# Side-chain choices in a minibinder for an actinomycete RNA-binding protein

The starting design is a 90-residue minibinder that rests its second and third helices against an RNA-binding protein from Actinomycetes. All structures and outcomes here are computed predictions, not laboratory measurements.

Target: MDEYAWPTSAEVRDADVVRRSWAATVAALPVGARITGEIIGRQPFGVFIRIEGFPDAVGLAEITAMPLGTDLPALGARVSGEVFWHAHNHQVRIRLDEWREADE

Starting binder: SIPLRELLAGGSPSFQDEVRQAIRLFDRLLENKLLKSVQKMIDVVEGMFSDTEEVKALKEILKSKSSISSVDGLKALVNEFRRGLGLPVQ

Folding the sequences together gives this model.
């Protein structure tokens, strides 16, 4: 039984809305911007985030930034982090604070 | 069509960034084994690319290769990406 939940259209904005909003999203969430949000999708490659205040954006925290040996955040968890990349597929890539090294 | 290494080496900085991130994501998917299917791993990574002409060219080259249905075949593909970007192979 697959325990991962793929976000639905009700939970993640339609691709056309995301694409049309992209310029505004980039302007409001530059690289380095701080965000908070909620985990709305959990996949083997990362977690989708509903970014507080930006319902037309798609946030994704990829496992490429996750420490080895840790688990993905649970669905519904509140998270915080930093925008580190405006991916060319119109996803706002987030480095989660909980994925930072312990001595920070 | 253009050889894979030439496409990658001559690619725009944004295209090369996308391929670099694809390499990282393939490595982590192969490590965590939560996706059991090589085709599903390819589908996931392909979904992370933009729809630029460089990406279309990459996808066309990949369609022309013999089937990538094994873990070893996927690892070889990822090493071809490394070679095209001047990165050490693994």
């Amino acid at each position: 039984m697959d325990e991962y939940a793929w976000p639905t259209s009700a939970e993640v904005r339609d691709a056309d809305v995301v694409r049309r909003s992209w310029a505004a999203t980039v302007a409001a969430l530059p690289v380095g911007a701080r965000i908070t949000g909620e985990i709305i999708g959990r996949q083997p490659f990362g977690v989708f985030i509903r970014i507080e205040g930006f319902p037309d954006a798609v946030g994704l925290a990829e496992i490429t930034a996750m420490p080895l040996g840790t688990d993905l955040p649970a669905l519904g968890a509140r998270v915080s982090g930093e925008v580190f990349w405006h991916a060319h597929n119109h996803q706002v890539r987030i480095r989660l604070d909980e994925w930072r090294e312990a001595d920070e | 069509s253009i050889p894979l290494r030439e496409l990658l080496a001559g690619g725009s900085p944004s295209f090369q960034d996308e391929v670099r991130q694809a390499i990282r994501l393939f490595d982590r998917l192969l490590e965590n084994k939560l996706l059991k299917s090589v085709q599903k791993m390819i589908d996931v990574v392909e979904g992370m690319f933009s729809d630029t002409e460089e990406v279309k060219a990459l996808k066309e080259i990949l369609k022309s290769k013999s089937s990538i249905s094994s873990v070893d075949g996927l690892k070889a593909l990822v090493n071809e990406f490394r070679r095209g970007l001047g990165l050490p192979v693994q």

The binder's Leu25, Leu29, Val44 and Met48 gather around target Phe45, while its Leu34 and Leu35 cover target Pro44. Along helix 2, binder Gln21 hydrogen-bonds to target Glu62 and Thr64, and binder Arg28 to the target backbone at Ile63 and Met66.

Each step makes three substitutions in the baseline, the best binder so far, so an outcome belongs to the whole set.

Step 1. Do R24I, E31R and N32Y make the binder hold the target better? Result: No, predicted binding is far worse. In the baseline, binder Arg24 leans on target Thr64, Glu31 grazes target Leu68, and Asn32 hydrogen-bonds to the backbone of target Pro44. The variant cannot be placed reliably, so losing that bond is only a possible cause.

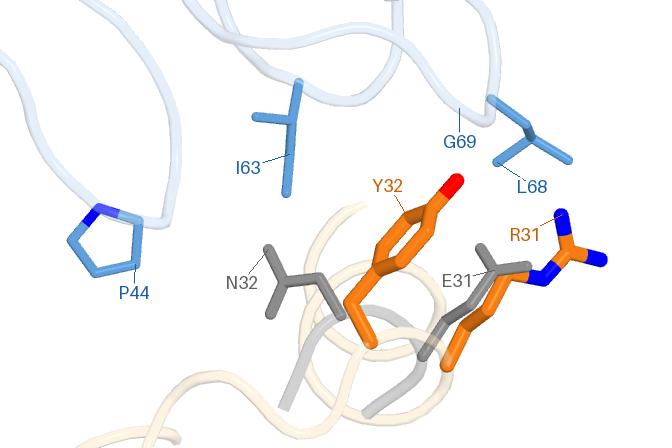
N32Y and E31R overlaid on the baseline pose near target Pro44, Ile63 and Leu68, with old side chains gray, new ones orange and target residues blue. Each close-up shows one of several predicted models, with close polar atoms joined by dashes; the description keeps to bonds found in a majority of the models.

Step 2. What happens to binding with E18K, E31T and G47Q? Result: It is predicted to get much weaker. No dependable pose emerges. Lysine reverses a charge beside target His88, and glutamine may crowd the spot where the backbone of binder Gly47 bonds to target Asn89.

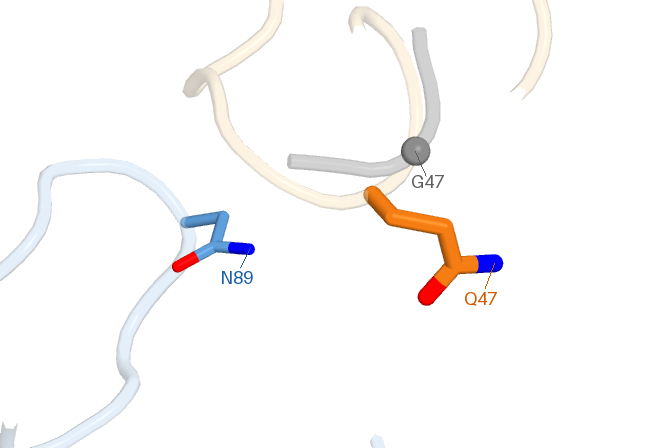
G47Q overlaid on the baseline pose beside target Asn89.

Step 3. Do L25A, R28F and M48E strengthen or weaken the complex? Result: They greatly weaken the modelled complex. Its geometry is uncertain, but alanine and glutamate offer target Phe45 less hydrophobic surface, and phenylalanine cannot make the side-chain hydrogen bonds of binder Arg28.

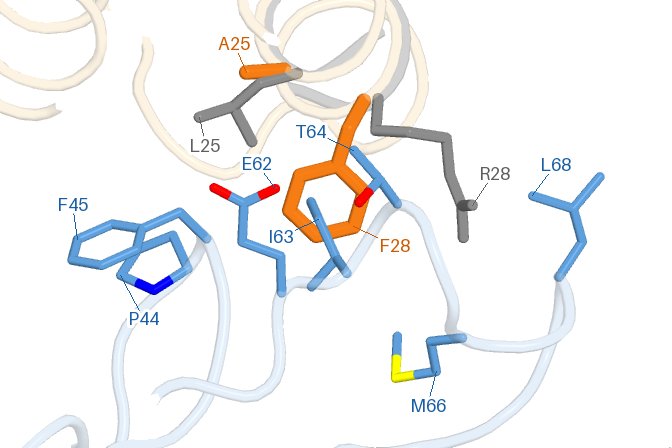
R28F and L25A overlaid on the baseline pose near target Phe45, Ile63, Thr64 and Met66.

Step 4. Would a variant with L25D, L34P and V44A beat the baseline? Result: Probably not; it is predicted to fall far short. All three original side chains touch target Pro44 or Phe45. There is no trustworthy new pose, though a charged aspartate plausibly suits this nonpolar patch poorly.

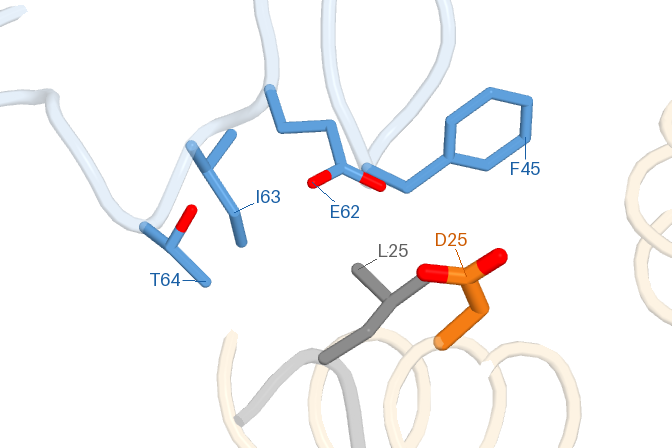
L25D with target Phe45, Glu62, Ile63 and Thr64.

Step 5. Do Q21H, L25P and R28S improve binding? Result: No, computed binding drops sharply. The variant finds no convincing placement. Two of the binder's hydrogen-bonding side chains are replaced at once, and proline may distort helix 2 between them.

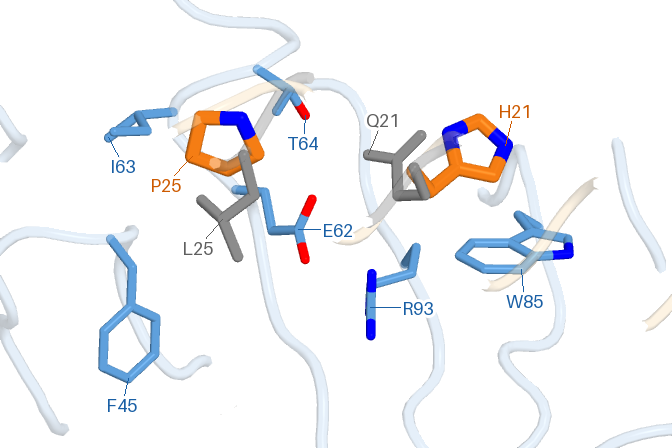
Q21H and L25P overlaid on the baseline pose near target Phe45, Glu62 and Thr64.

Step 6. What happens if we go with E18S, L35V and M48E? Result: Predicted binding gets much weaker. The original residues touch target His88, Pro44 and the Phe45/Leu60 pair, respectively. The new contacts are unresolved, but binder Glu48 might be repelled by nearby target Glu62.

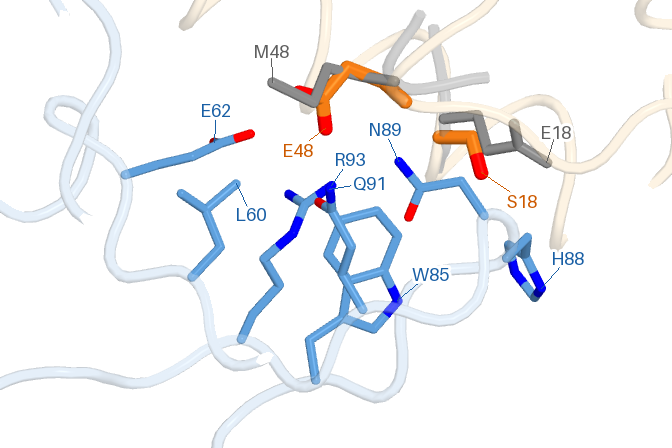
M48E and E18S overlaid on the baseline pose near target Leu60, Glu62 and His88.

Step 7. Do Q21F, L25G and L29R tighten or loosen the complex? Result: They are predicted to loosen it greatly. With no reliable pose, a reasonable guess is that target Phe45 is poorly served when glycine and charged arginine replace its two leucine partners.

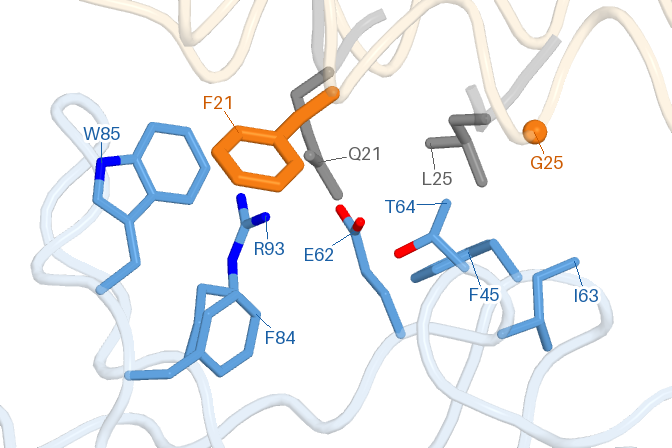
Q21F and L25G overlaid on the baseline pose near target Phe45, Glu62 and Trp85.

Step 8. Would E18K, Q21N and E31D outdo the baseline? Result: Probably not; expected binding is far weaker. Placement is again uncertain. Beyond the charge reversal near target His88, asparagine may be too short to keep glutamine's bonds to target Glu62 and Thr64.

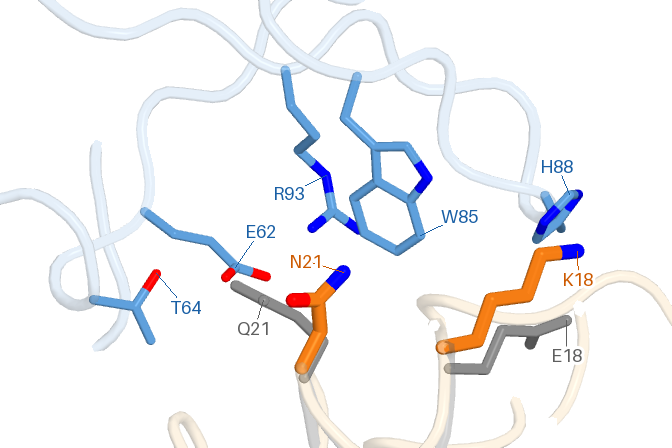
Q21N and E18K overlaid on the baseline pose near target Glu62, Thr64 and His88.

Step 9. Do Q21Y, L29V and S50H help binding? Result: No, it is predicted to be far worse. Rings replace smaller side chains beside target Glu62 and His88, and valine offers less reach toward target Phe45. Without a credible pose, the cause stays open.

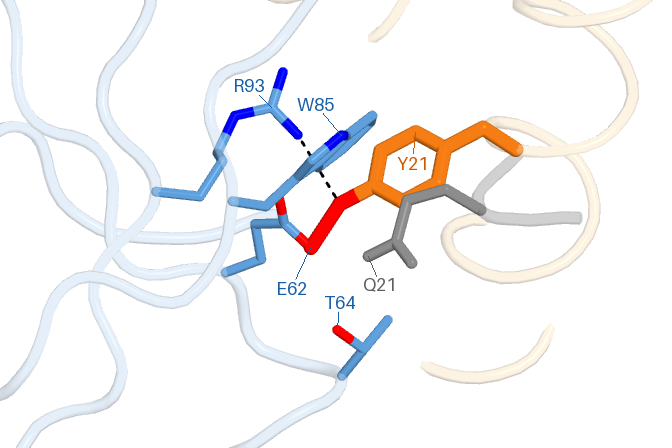
Q21Y with target Glu62, Thr64, Trp85 and Arg93.

Step 10. What happens to binding with L29I, L34N and M48R? Result: It is predicted to improve. Binder Arg48 trades methionine's contacts with target Phe45 and Leu60 for a salt bridge to target Glu62. It also adds a backbone hydrogen bond to target Arg93, although their positive charges sit close. Binder Ile29 reaches target Pro44 as well as Phe45, whereas binder Asn34 only brushes that proline. The gains apparently outweigh the costs, which include both hydrogen bonds from binder Gln21. All three substitutions enter the baseline.

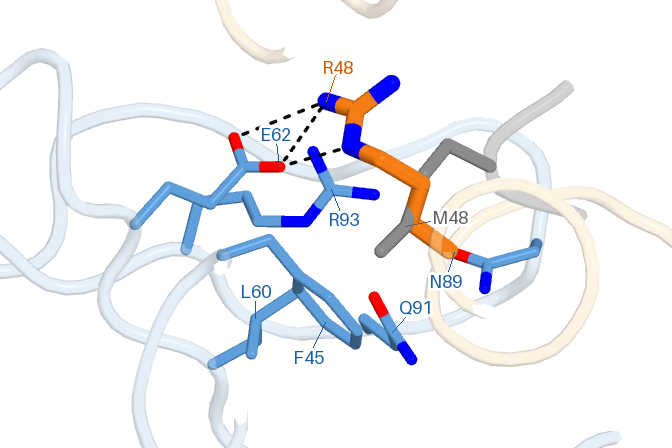
M48R with target Phe45, Leu60, Glu62 and Arg93.

Step 11. Do Q21E, L25V and R48M strengthen or weaken the complex? Result: They greatly strengthen it in the prediction. Where glutamine made only glancing contact, binder Glu21 forms a salt bridge with target Arg93, despite the like charge of target Glu62 nearby. Binder Met48 gives up arginine's salt bridge but regains target Phe45 and Leu60, and the smaller binder Val25 keeps only target Phe45. Target Arg93 now faces a complementary charge instead of another arginine, which may explain much of the gain. This becomes the baseline.

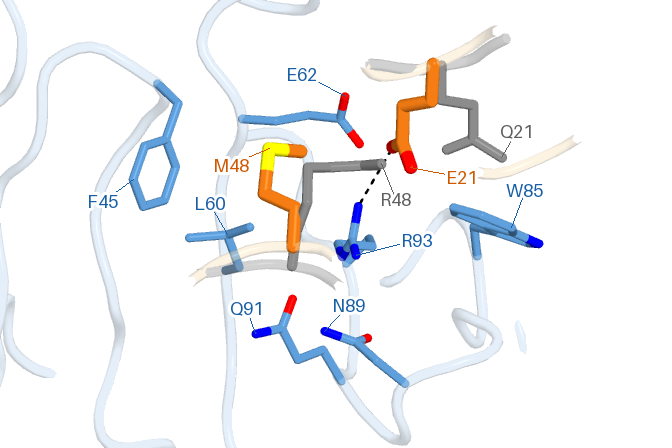
R48M and Q21E with target Phe45, Leu60, Glu62 and Arg93.

Step 12. If built, would a variant with E18D, R28E and N32M beat the baseline? Result: Probably not; it is predicted to fall short. Binder Asp18 still touches target His88, and binder Met32 gains packing against target Ile63 and Met66. However, binder Glu28 merely rests on target Thr64, losing arginine's bonds to the target backbone at Ile63, Met66 and Pro67, presumably because a carboxylate cannot donate hydrogen bonds. The salt bridge from binder Glu21 also disappears.

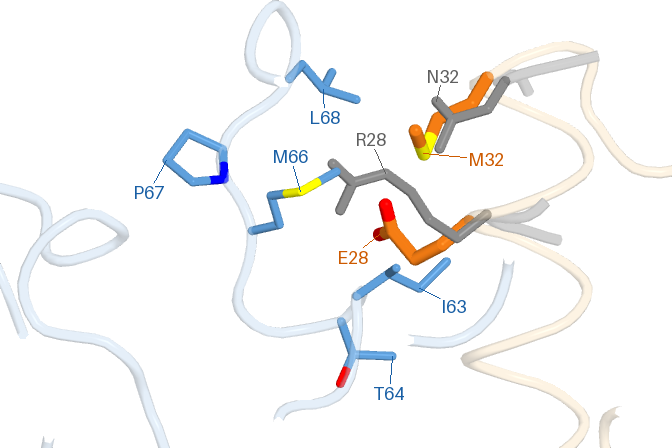
R28E and N32M with target Ile63, Thr64, Met66 and Pro67.

Step 13. Do I29M, N32F and N34L make the binder bind better? Result: Yes, predicted binding goes up. Binder Phe32 lies against target Ile63, Met66 and Leu68, a hydrophobic patch that asparagine hardly reached. Binder Met29 adds target Ile63 to its contacts, and binder Leu34 exchanges a hydrogen bond to target Tyr4 for packing against Pro44. The broader nonpolar coverage seems to offset binder Arg28 losing its bonds to target Ile63 and Pro67. All three are carried forward.

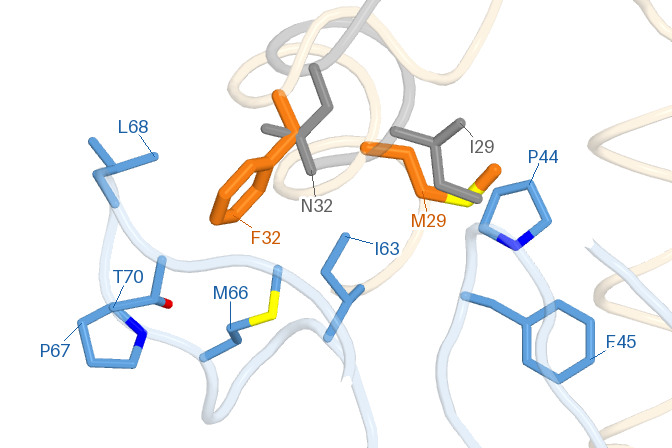
I29M and N32F with target Pro44, Phe45, Ile63, Met66 and Leu68.

Step 14. What happens with E18R, E21Q and M29L? Result: Computed binding gets much weaker. The pose is unreliable, but neutral glutamine cannot keep the salt bridge to target Arg93, arginine reverses the charge beside target His88, and leucine may not reach target Ile63.

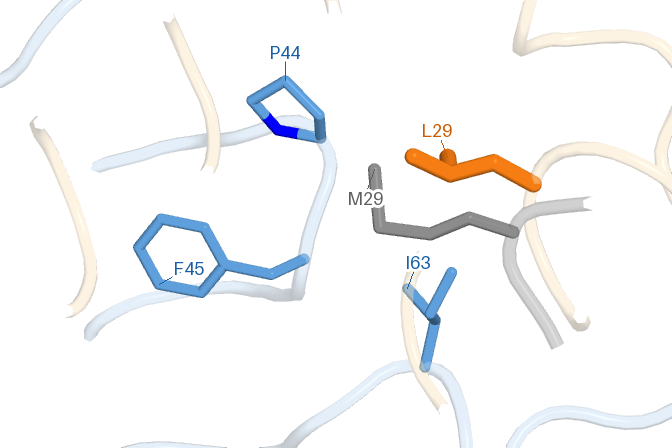
M29L with target Pro44, Phe45 and Ile63.

Step 15. Do E21T, F32Y and G47E strengthen or weaken the complex? Result: They weaken the modelled complex severely. Binder Tyr32 keeps phenylalanine's contacts and bonds to the backbone of target Pro67, while binder Glu47 picks up target Trp6 and Phe45. Yet binder Thr21 lacks the salt bridge to target Arg93, and binder Met29 loses target Ile63. Those losses, or a charge against aromatic rings, may outweigh the additions.

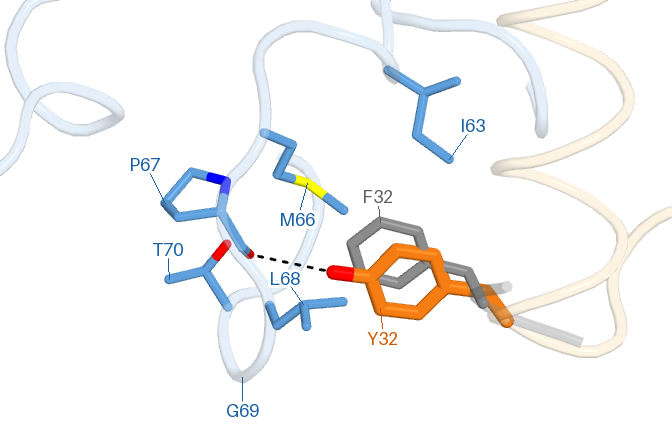
F32Y with target Ile63, Met66, Pro67 and Leu68.

Step 16. Would F32M, G47L and M48Y beat the baseline? Result: Probably not; predicted binding falls far short. Binder Met32 covers the same patch as phenylalanine, and binder Leu47 gains target Phe45, Phe48 and Leu60. But binder Tyr48 loses target Phe45 and the backbone bonds to Asn89 and Arg93, and binder Ser50 loses its bond to target His88. The added bulk may unseat the end of helix 3.

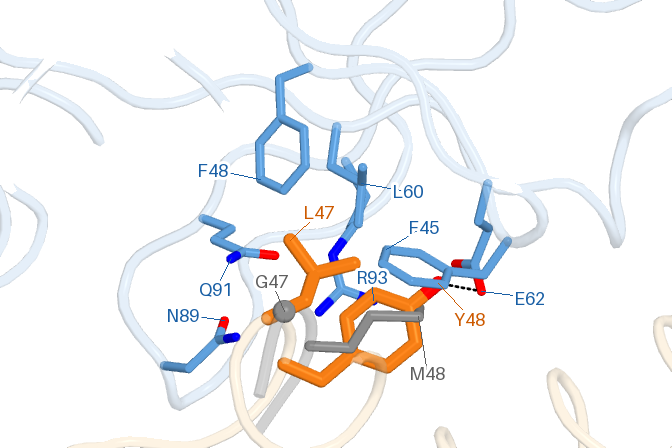
M48Y and G47L with target Phe45, Phe48, Leu60, Asn89 and Arg93.

The best design comes from step 13. It differs from the start by Q21E, L25V, L29M and N32F, and is predicted to bind far better, with a confidently modelled interface.

Final binder: SIPLRELLAGGSPSFQDEVREAIRVFDRMLEFKLLKSVQKMIDVVEGMFSDTEEVKALKEILKSKSSISSVDGLKALVNEFRRGLGLPVQ

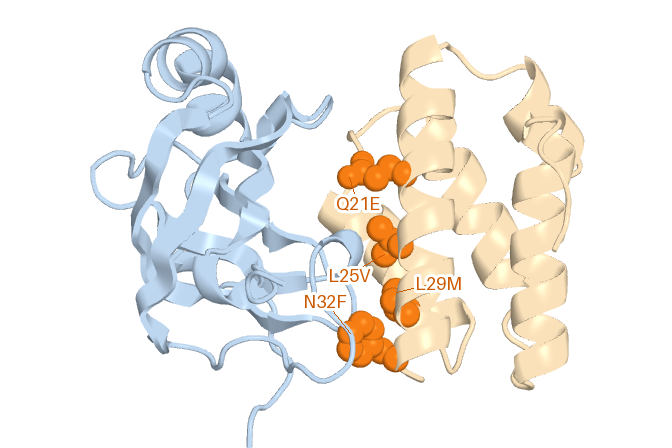
The final complex, with the target pale blue, the binder pale orange and side chains that differ from the start as orange spheres.

What does this target want? No substitution is tested alone, but the predictions favor a hydrophobic center: binder Val25, Met29, Val44 and Met48 around target Phe45, binder Leu34 on target Pro44, and binder Phe32 across target Ile63, Met66 and Leu68. Around it they favor acidic binder Glu21 opposite target Arg93, binder Arg28 donating a hydrogen bond to the target backbone, and glycine at binder position 47, where the main chain approaches closely.

The predictions disfavor variants with a positive charge at binder position 18; alanine, glycine, proline or aspartate at 25; a replacement for Arg28; a large side chain at 47; or glutamate or tyrosine at 48. Extra contacts do not appear to pay when they cost the salt bridge to target Arg93 or the backbone bonds at the end of helix 3.